# Reading an interface by substitution: a nanobody on a bacterial carrier domain

The target is a carrier domain-containing protein from Bacteria, and the chain shown here may be only one domain of it. The binder is a nanobody, a single antibody domain that reaches its target with three loops, CDR1 to CDR3. Residues are numbered sequentially along each chain as shown, not by an antibody scheme.

Target sequence: MLTQDAIHGIILQALNNINDERGPDEQLVVGLDTRLFGADAVLDSLSLVSVIVDVEAAVSDASGREISLTDDRAMSQPVSPFTDVNALTAYIQQLLSE

Starting nanobody: QVQLVESGGGLAQAGGSLRLSCAASGRTISTFTMAWFRQPPGKEREFVAAGSRSGGSTYYADSVKGRFTISRDNAKNTVYLQMNSLKPEDTAVYYCAANFLPYLREEGFADYWGQGTQVTVSS

Predicted complex (target, then binder):
Amino acid sequence: MLTQDAIHGIILQALNNINDERGPDEQLVVGLDTRLFGADAVLDSLSLVSVIVDVEAAVSDASGREISLTDDRAMSQPVSPFTDVNALTAYIQQLLSE
Amino acid sequence: QVQLVESGGGLAQAGGSLRLSCAASGRTISTFTMAWFRQPPGKEREFVAAGSRSGGSTYYADSVKGRFTISRDNAKNTVYLQMNSLKPEDTAVYYCAANFLPYLREEGFADYWGQGTQVTVSS
Repeated sequence: MLTQDAIHGIILQALNNINDERGPDEQLVVGLDTRLFGADAVLDSLSLVSVIVDVEAAVSDASGREISLTDDRAMSQPVSPFTDVNALTAYIQQLLSE
Repeated sequence: QVQLVESGGGLAQAGGSLRLSCAASGRTISTFTMAWFRQPPGKEREFVAAGSRSGGSTYYADSVKGRFTISRDNAKNTVYLQMNSLKPEDTAVYYCAANFLPYLREEGFADYWGQGTQVTVSS
């Protein structure tokens, strides 16, 4: 079972990988408080999809479970899974507990 | 460049029906989660309905559930909002919105917006 800290690390690594493709003037400040999407977000939705795909793969590898962060179940969540790192972590934990 | 253009607004009587259309250009709607929002007079813009990229999952605000239906026609690159049993409180400017995520229920999540179409429901 993946811990919250392990999931945080996976997400933060995927966000840091975005920085490898950005110039020095465009580096994201990556942390647990990073807003992923929505108001005040640091990413556009295409960049966020790339992060989500990387996170999905890493979580599946680490947990041995196949999960999908991009399927239609996200639409019915009471709050957006994609607002910030904490929201995404909670959604991943939910999917892993099923 | 992606553009969304709403049409089909106008005046309706309470209990009546209207169908709004949102024609997309620049990209196929199969890549988008599509949603409708509305701004009633003097109020903040509020969520109405959303449909997933596949069209298989939909979500509705409680105030419109059972009366409004979101749908899409990929061949026409168009999203619809069928509005039945209209009430005066449905009076608003209606906006089409889109993003690339499997979630679009808050206006801050929209990448693209249309210009809006006015719907007025009289008693």

Every structure and every outcome below is computed by a structure prediction model; nothing is measured in a laboratory.

In the starting model, CDR3 does most of the work. Binder F100 and L101 lie against target residues S45, L46 and L48 on a helix, with L101 also touching the loop residue F37. Binder P102 sits among T70, A74 and F82, and its backbone pairs with that of M75. Binder Y103 covers M75, S80, P81 and F82, while F109 rests on F37, G38, S80 and F82. Binder R105 hydrogen-bonds to the backbone of M75 and Q77, and D111 hydrogen-bonds to S45. CDR2 covers the neighboring edge: S52, S54 and S57 all hydrogen-bond to target D72, R53 reaches the backbone of T70, A50 touches M75, and Y59 touches S76.

Each trial changes the template, meaning the best design so far. Try to answer each question before reading on.

## Trial 1: F100->S/R105->Q

Claim: the F100->S/R105->Q variant is predicted to bind better than the template. Agree or disagree?

Prediction: Disagree; it binds worse. The template is unchanged.

Both positions are in CDR3. F100 packs against target S45 and L46; S100 still touches both, and its backbone gains a hydrogen bond to S45. R105 bonds to the backbone of M75 and Q77, whereas Q105 keeps only the M75 bond. A likely reason is that serine offers much less greasy surface than phenylalanine, but the two substitutions arrive together, so neither can be blamed alone.

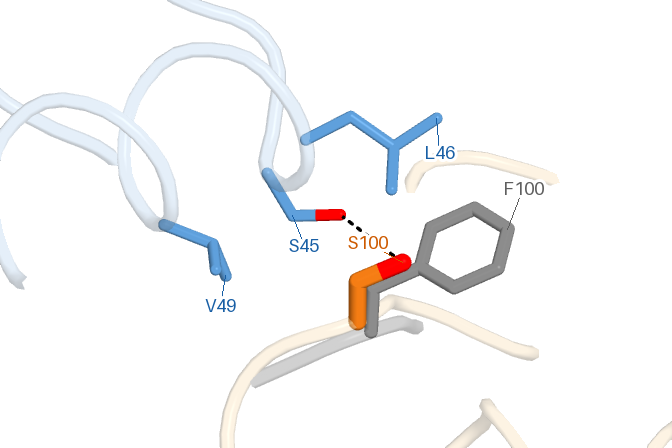
F100->S near target S45, L46 and V49, with the old side chain in gray, the new one in orange and the target residues in blue. The close-ups each come from a single predicted structure, whose polar contacts are dashed; the text counts only contacts that most of the models share.

## Trial 2: R105->V/E106->H

Predict the consequence of R105->V/E106->H for target engagement.

Prediction: Much weaker engagement. The template stays.

In the template, the side chain of R105 hydrogen-bonds to the backbone of target M75 and Q77 and also packs on M75. Its neighbor E106 only grazes S80. With both replaced, the model no longer places the binder with confidence, so there are no new contacts to read. Valine is short and cannot hydrogen-bond through its side chain, which probably costs the arginine's bonds. The share due to E106->H remains unknown.

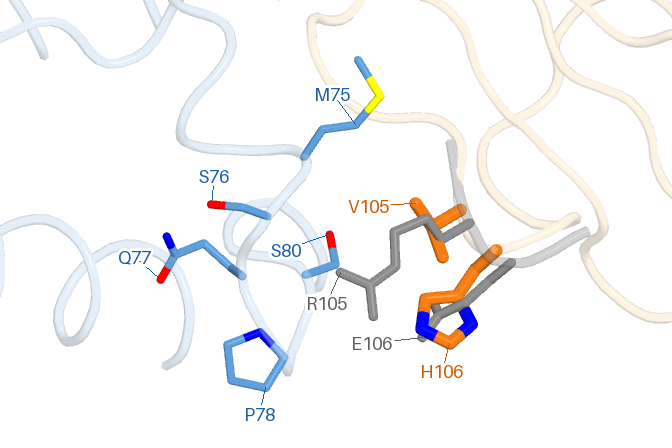
R105->V/E106->H beside target M75, S76, Q77, P78 and S80.

## Trial 3: F100->P/E106->D

Is binding to the target predicted to be enhanced by the F100->P/E106->D variant?

Prediction: No, diminished. The template is kept.

F100 covers target S45 and L46; P100 touches only S45. D106 has no steady contact, but E106 had little to lose. Elsewhere, binder Y59 loses S76 and L101 loses S45, while T33 in CDR1 gains M75. Proline is smaller than phenylalanine and lacks its aromatic ring, so reduced hydrophobic cover is a plausible cause, though the paired substitution leaves this unproven.

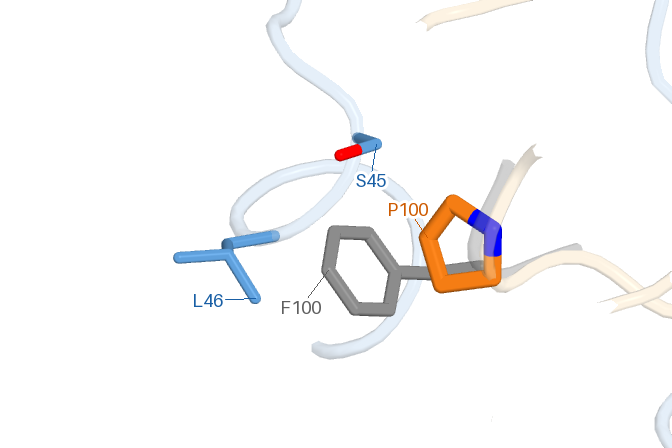
F100->P near target S45 and L46.

## Trial 4: P102->L

Is P102->L likely to make the binder stickier toward the target?

Prediction: No, far less sticky. The template does not change.

This is a single substitution, so the effect belongs to position 102. P102 sits in CDR3 against target T70, A74 and F82, and its backbone hydrogen-bonds with that of M75. With L102, the model finds no placement it trusts. Leucine is just as greasy but bulkier and more flexible, so the likely problem is fit rather than polarity.

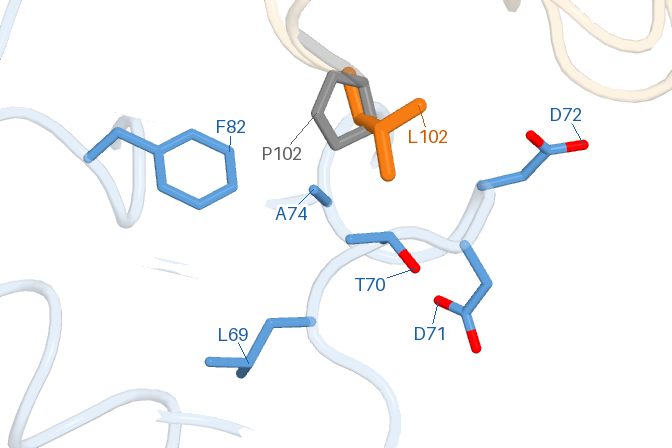
P102->L among target L69, T70, D71, D72, A74 and F82.

## Trial 5: P102->N/L104->I

I'd be very thankful if you could tell me whether the P102->N/L104->I variant is predicted to lose or gain affinity relative to the template.

Prediction: Neither gain nor loss. The template remains as it was.

P102 gives up its contacts with target A74 and F82, but the side chain of N102 hydrogen-bonds to the backbone of T70 and D71, and the backbone pairing with M75 survives. L104 barely meets M75, and I104 has no steady contact. Binder R105 loses its hold on M75 and Y59 loses S76, while R53 bonds to T70 and S57 reaches M75. Asparagine's polar side chain may compensate for the lost greasy contact.

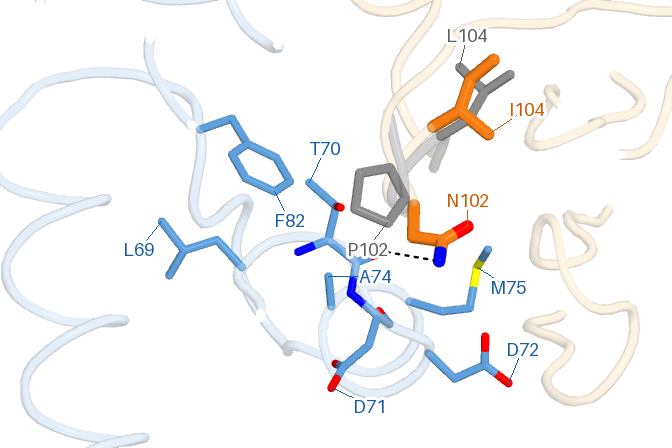
P102->N/L104->I near target L69, T70, D71, D72, A74, M75 and F82.

## Trial 6: Y103->R/F109->I

Claim: the Y103->R/F109->I variant is predicted to bind better than the template. Agree or disagree?

Prediction: Disagree; it binds far worse. The template holds.

Two aromatic CDR3 residues go at once. Y103 lies over target M75, S80, P81 and F82, and F109 over F37, G38, S80 and F82. After the swap, no reliable pose emerges. Arginine puts a positive charge where tyrosine made broad, mostly greasy contact, which is a reasonable suspicion for the loss, but this trial cannot separate the two positions.

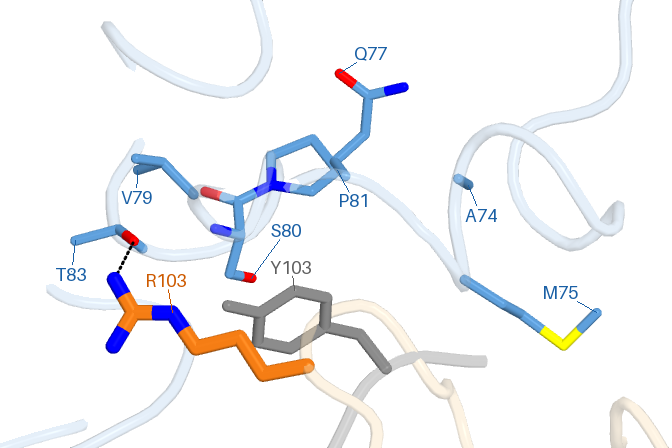
Y103->R near target A74, M75, Q77, V79, S80, P81 and T83.

## Trial 7: S54->K

Predict the consequence of S54->K for target engagement.

Prediction: Probably no change in engagement. The template is retained.

S54, in CDR2, hydrogen-bonds to target D72. K54 makes no steady contact with the target, even though its positive charge is opposite to that of D72. The likely reason this costs so little is redundancy: binder S52 and S57 still hydrogen-bond to the same aspartate.

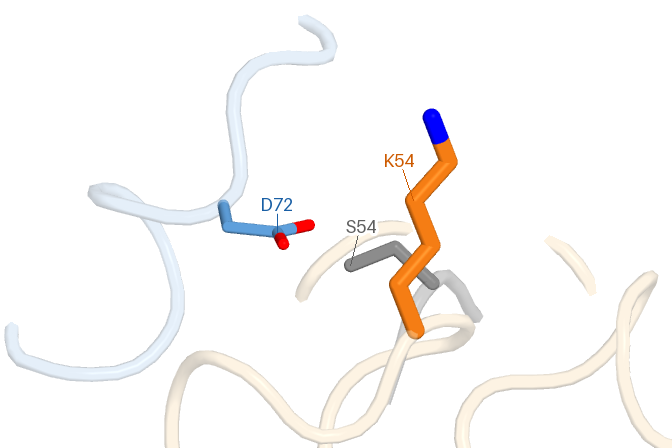
S54->K beside target D72.

## Trial 8: G56->R/Y59->F

Is binding to the target predicted to be enhanced by the G56->R/Y59->F variant?

Prediction: No, essentially unaltered. The template carries on.

Both residues belong to CDR2. G56 only skims target D72, and so does R56, despite its longer, charged side chain. Y59 rests on S76, while F59 makes just light contact with M75 and S76. Phenylalanine is tyrosine without the hydroxyl, so this is a mild change at a lightly used spot.

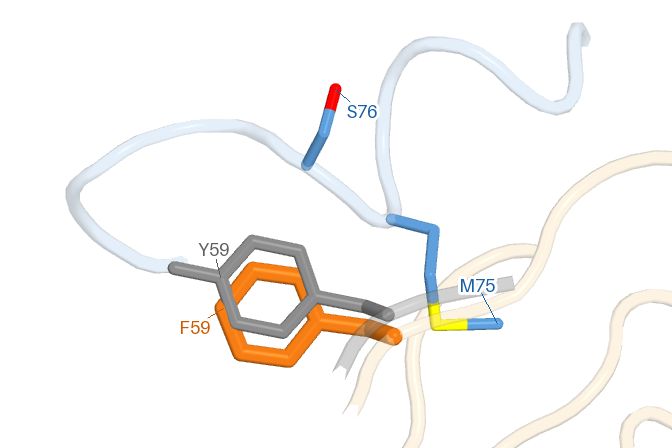
Y59->F near target M75 and S76.

## Trial 9: S54->R/D111->L

Is S54->R/D111->L likely to make the binder stickier toward the target?

Prediction: No, far less sticky. The template is not replaced.

S54 hydrogen-bonds to target D72, and D111, late in CDR3, hydrogen-bonds to S45. Neither new residue can be placed confidently. Trial 7 shows that a long, positive side chain at 54 can be harmless, so suspicion leans toward D111->L: leucine cannot make the aspartate's hydrogen bond. That is an inference, since D111->L is not tested alone.

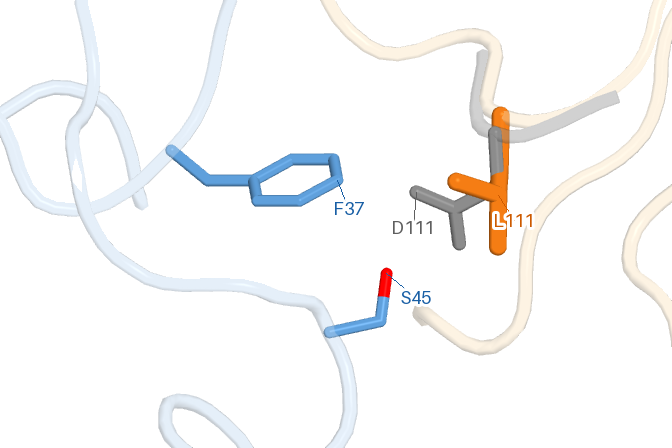
D111->L near target F37 and S45.

## Trial 10: L101->M/G108->E

I'd be very thankful if you could tell me whether the L101->M/G108->E variant is predicted to lose or gain affinity relative to the template.

Prediction: It gains affinity. Both substitutions are carried forward, and this variant becomes the template.

L101 touches target F37, S45 and L48. M101 lets go of S45 but keeps F37 and L48 and adds V49 and F82. G108 barely meets G38 and A39, whereas E108 packs on both and forms a salt bridge with target R35. Binder Y103 also gains F37 and a hydrogen bond to the backbone of S80. The opposite charges of E108 and R35 may help, but the trial does not say which substitution matters more.

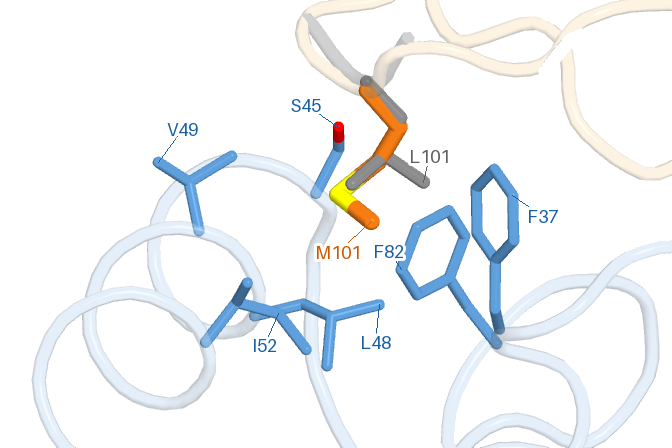
L101->M near target F37, S45, L48, V49, I52 and F82.

## Trial 11: Y103->M/R105->E

Claim: the Y103->M/R105->E variant is predicted to bind better than the template. Agree or disagree?

Prediction: Disagree; it binds far worse. The template from trial 10 stays.

Y103 now spans target F37, V79, S80, P81 and F82, with a hydrogen bond to the backbone of S80. R105 holds the backbone of M75 and Q77. Once both are replaced, the predicted pose is no longer dependable. Glutamate reverses arginine's charge and methionine lacks tyrosine's aromatic ring; either change could contribute, and the pair cannot be untangled.

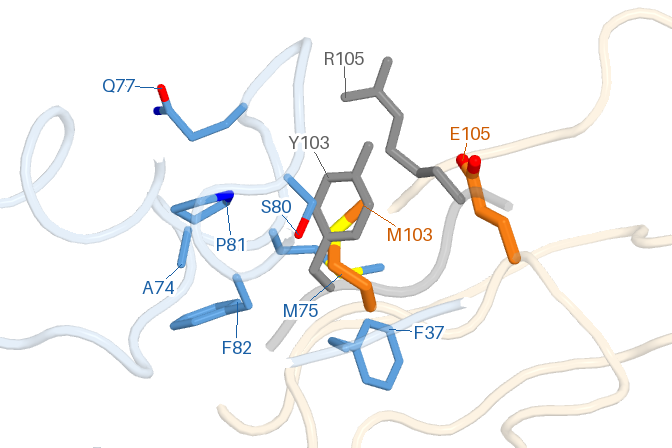
Y103->M/R105->E among target F37, A74, M75, Q77, S80, P81 and F82.

## Trial 12: R105->G

Predict the consequence of R105->G for target engagement.

Prediction: Much weaker engagement. The template is unchanged.

Here position 105 is tested alone. R105 packs on target M75 and hydrogen-bonds to the backbone of M75 and Q77. Glycine has no side chain with which to do either, and the model loses confidence in the whole arrangement. The simplest inference is that the arginine side chain itself matters.

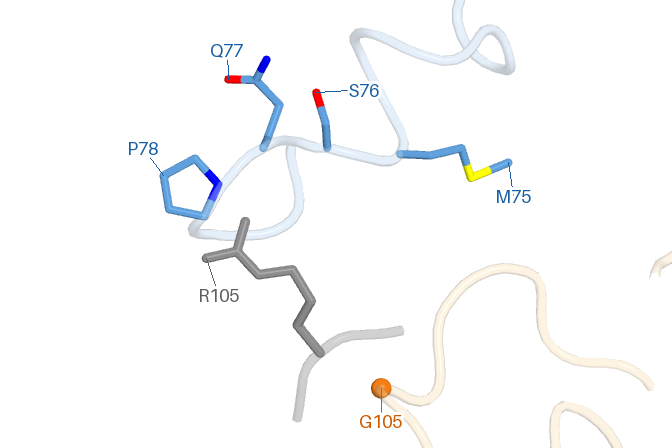
R105->G near target M75, S76, Q77 and P78.

## Trial 13: S57->N/N99->M

Is binding to the target predicted to be enhanced by the S57->N/N99->M variant?

Prediction: No, strongly diminished. The template stands.

S57, in CDR2, hydrogen-bonds to target D72 and packs on it. N99, at the start of the CDR3 contact region, only brushes F37 and S45. Neither replacement gets a trustworthy position. Asparagine could still hydrogen-bond at 57, so the contacts alone do not explain such a large drop, and the two positions remain entangled.

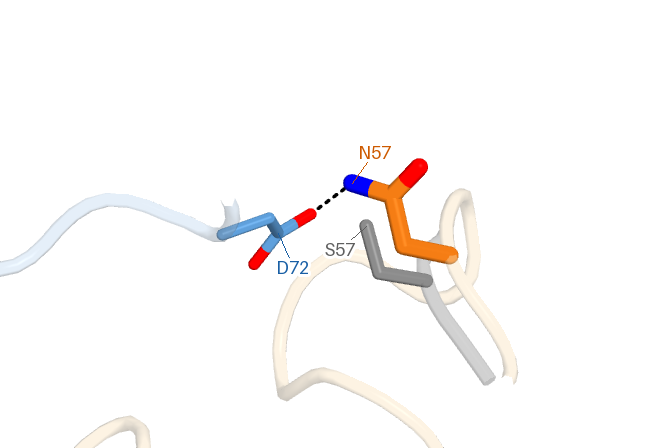
S57->N beside target D72.

## Trial 14: G51->M

Is G51->M likely to make the binder stickier toward the target?

Prediction: No, likely unchanged. The template is kept.

G51 is in CDR2 and has only a marginal contact with target M75. M51 is much larger, yet its contact is equally marginal. The added greasy side chain evidently finds little target surface to cover, which fits the flat result.

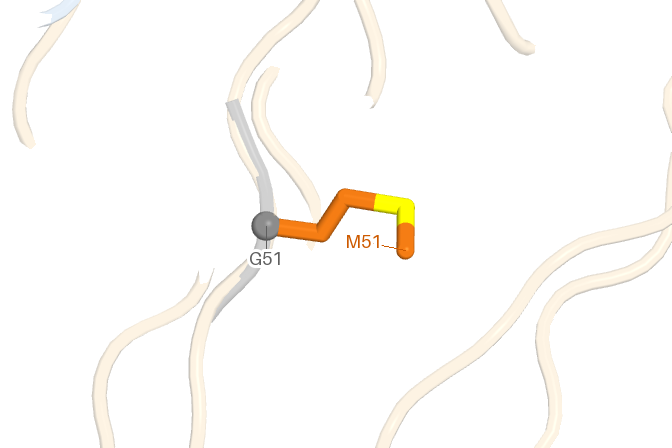
G51->M, with no target residue close enough to be drawn.

## Trial 15: F109->E

I'd be very thankful if you could tell me whether the F109->E variant is predicted to lose or gain affinity relative to the template.

Prediction: It gains affinity. F109->E is carried forward into a new template.

F109 packs on target F37, G38 and S80; E109 keeps only F37. Binder Y103 gains contact with Q77, including a hydrogen bond to its backbone. Against that, R105 loses its own bond to Q77, and E108 loses its salt bridge with R35. The contacts therefore do not clearly explain the gain. What the trial does show is that an aromatic side chain is not required at 109.

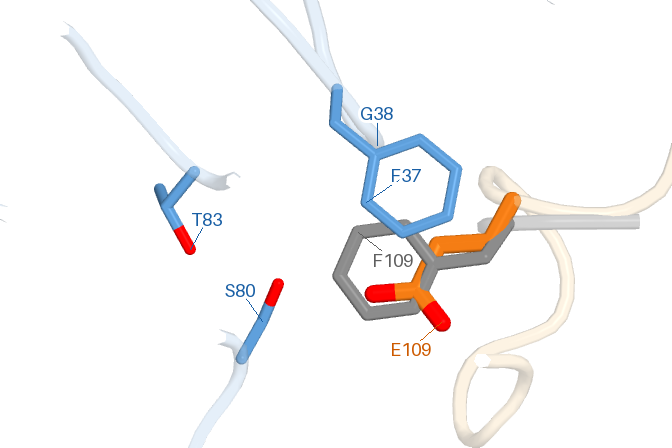
F109->E near target F37, G38, S80 and T83.

## Trial 16: N99->F

Claim: the N99->F variant is predicted to bind better than the template. Agree or disagree?

Prediction: Disagree; it binds far worse. The template remains.

N99 makes only faint contact with target F37 and S45, so it might look free to change. With F99, however, the model cannot settle on a pose. Phenylalanine is much larger and less polar than asparagine, and crowding is a plausible reason. A weak contact does not guarantee a tolerant position.

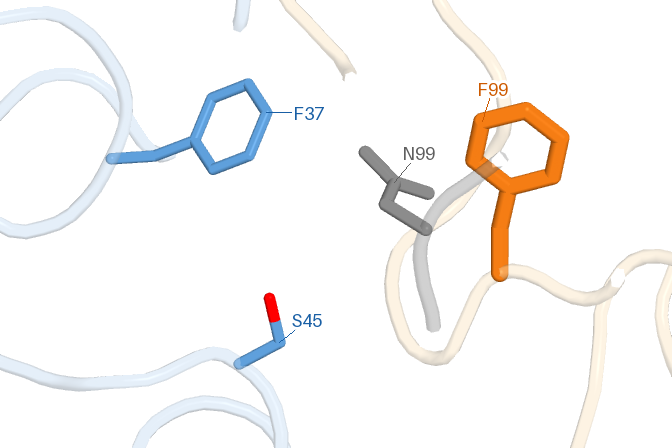
N99->F near target F37 and S45.

## Trial 17: M101->L/Y103->L

Predict the consequence of M101->L/Y103->L for target engagement.

Prediction: Much weaker engagement. The template is not updated.

L101 still touches target F37, L48 and V49, losing only F82. The greater change is at 103: tyrosine meets F37, A74, M75, Q77, V79, S80, P81 and F82 and bonds to the backbone of Q77 and S80, while L103 touches S80 alone. Leucine has neither the ring nor the hydroxyl, so Y103->L probably accounts for much of the loss. Binder S52 gains M75 and R105 regains Q77, but neither rescues the variant.

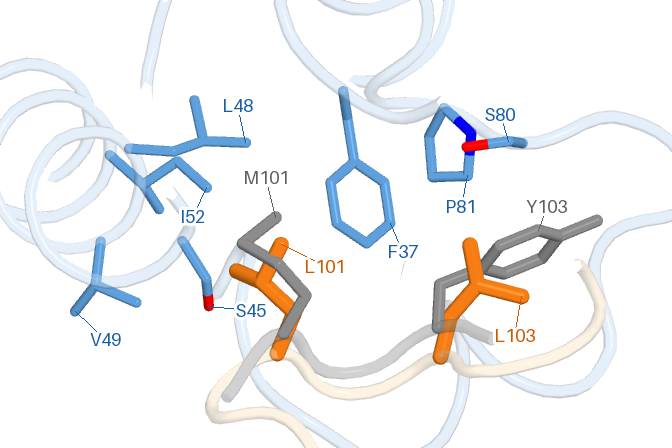
M101->L/Y103->L among target F37, S45, L48, V49, I52, S80 and P81.

## Trial 18: F100->L/L104->I

Is binding to the target predicted to be enhanced by the F100->L/L104->I variant?

Prediction: Yes, enhanced. Both substitutions are carried forward.

F100 packs on target S45 and L46, with a backbone hydrogen bond to S45; L100 keeps only L46. Position 104 has no steady contact before or after. Binder S52 gains M75 and R105 regains the backbone of Q77, while P102 loses its backbone pairing with M75. Leucine preserves greasy character at 100, but the contacts do not fully explain the improvement, and the pair is not separated.

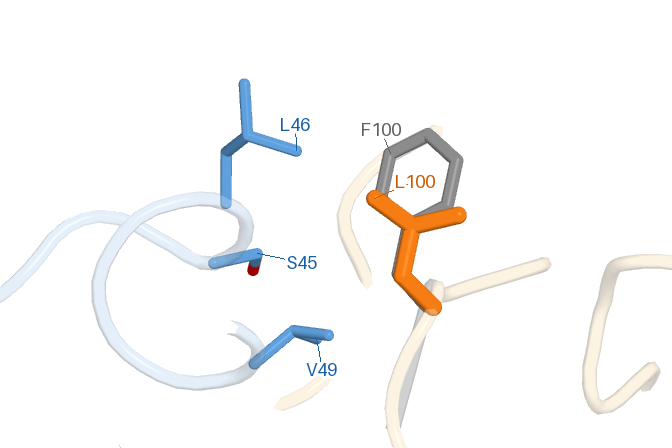
F100->L near target S45, L46 and V49.

## The final design

The variant from trial 18 is the overall best, predicted to be far better than the start. It carries F100->L, L101->M, L104->I, G108->E and F109->E.

Final nanobody: QVQLVESGGGLAQAGGSLRLSCAASGRTISTFTMAWFRQPPGKEREFVAAGSRSGGSTYYADSVKGRFTISRDNAKNTVYLQMNSLKPEDTAVYYCAANLMPYIREEEEADYWGQGTQVTVSS

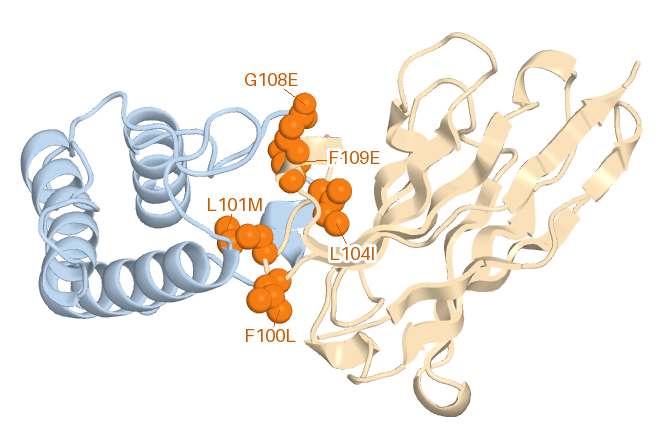
The whole final complex, with the target in pale blue, the binder in pale orange and the side chains that differ from the start as orange spheres.

## What this target wants from a binder

The predictions favor a CDR3 that presents greasy side chains to the target's helix and nearby loops. At binder position 100, leucine or phenylalanine looks preferable to serine or proline, although each was tested alongside another change. At 101, a flexible hydrophobic residue such as methionine suits F37, L48 and F82.

Y103 appears central, bridging F37, M75 and the Q77 to F82 stretch. Arginine, methionine and leucine there all accompany large losses, though always with a partner substitution. R105 has firmer support: glycine alone is very damaging, and the variants with glutamine, valine or glutamate also fall. Its individual bonds to M75 and Q77 can come and go, but the long, positive side chain seems worth keeping.

At 102, proline works and asparagine seems tolerable, while leucine is best avoided. N99 is best left alone or kept small and polar, since phenylalanine fails there by itself. Glutamate is favored at 109 and, less certainly, at 108, near target R35. D111 is worth preserving for its bond to S45, though its importance is not isolated.

In CDR2, small polar residues at 52 and 57 suit target D72, while 51 and 54 tolerate change and 56 and 59 seem to as well. These are modelled preferences; whether any of these designs really binds is still unknown.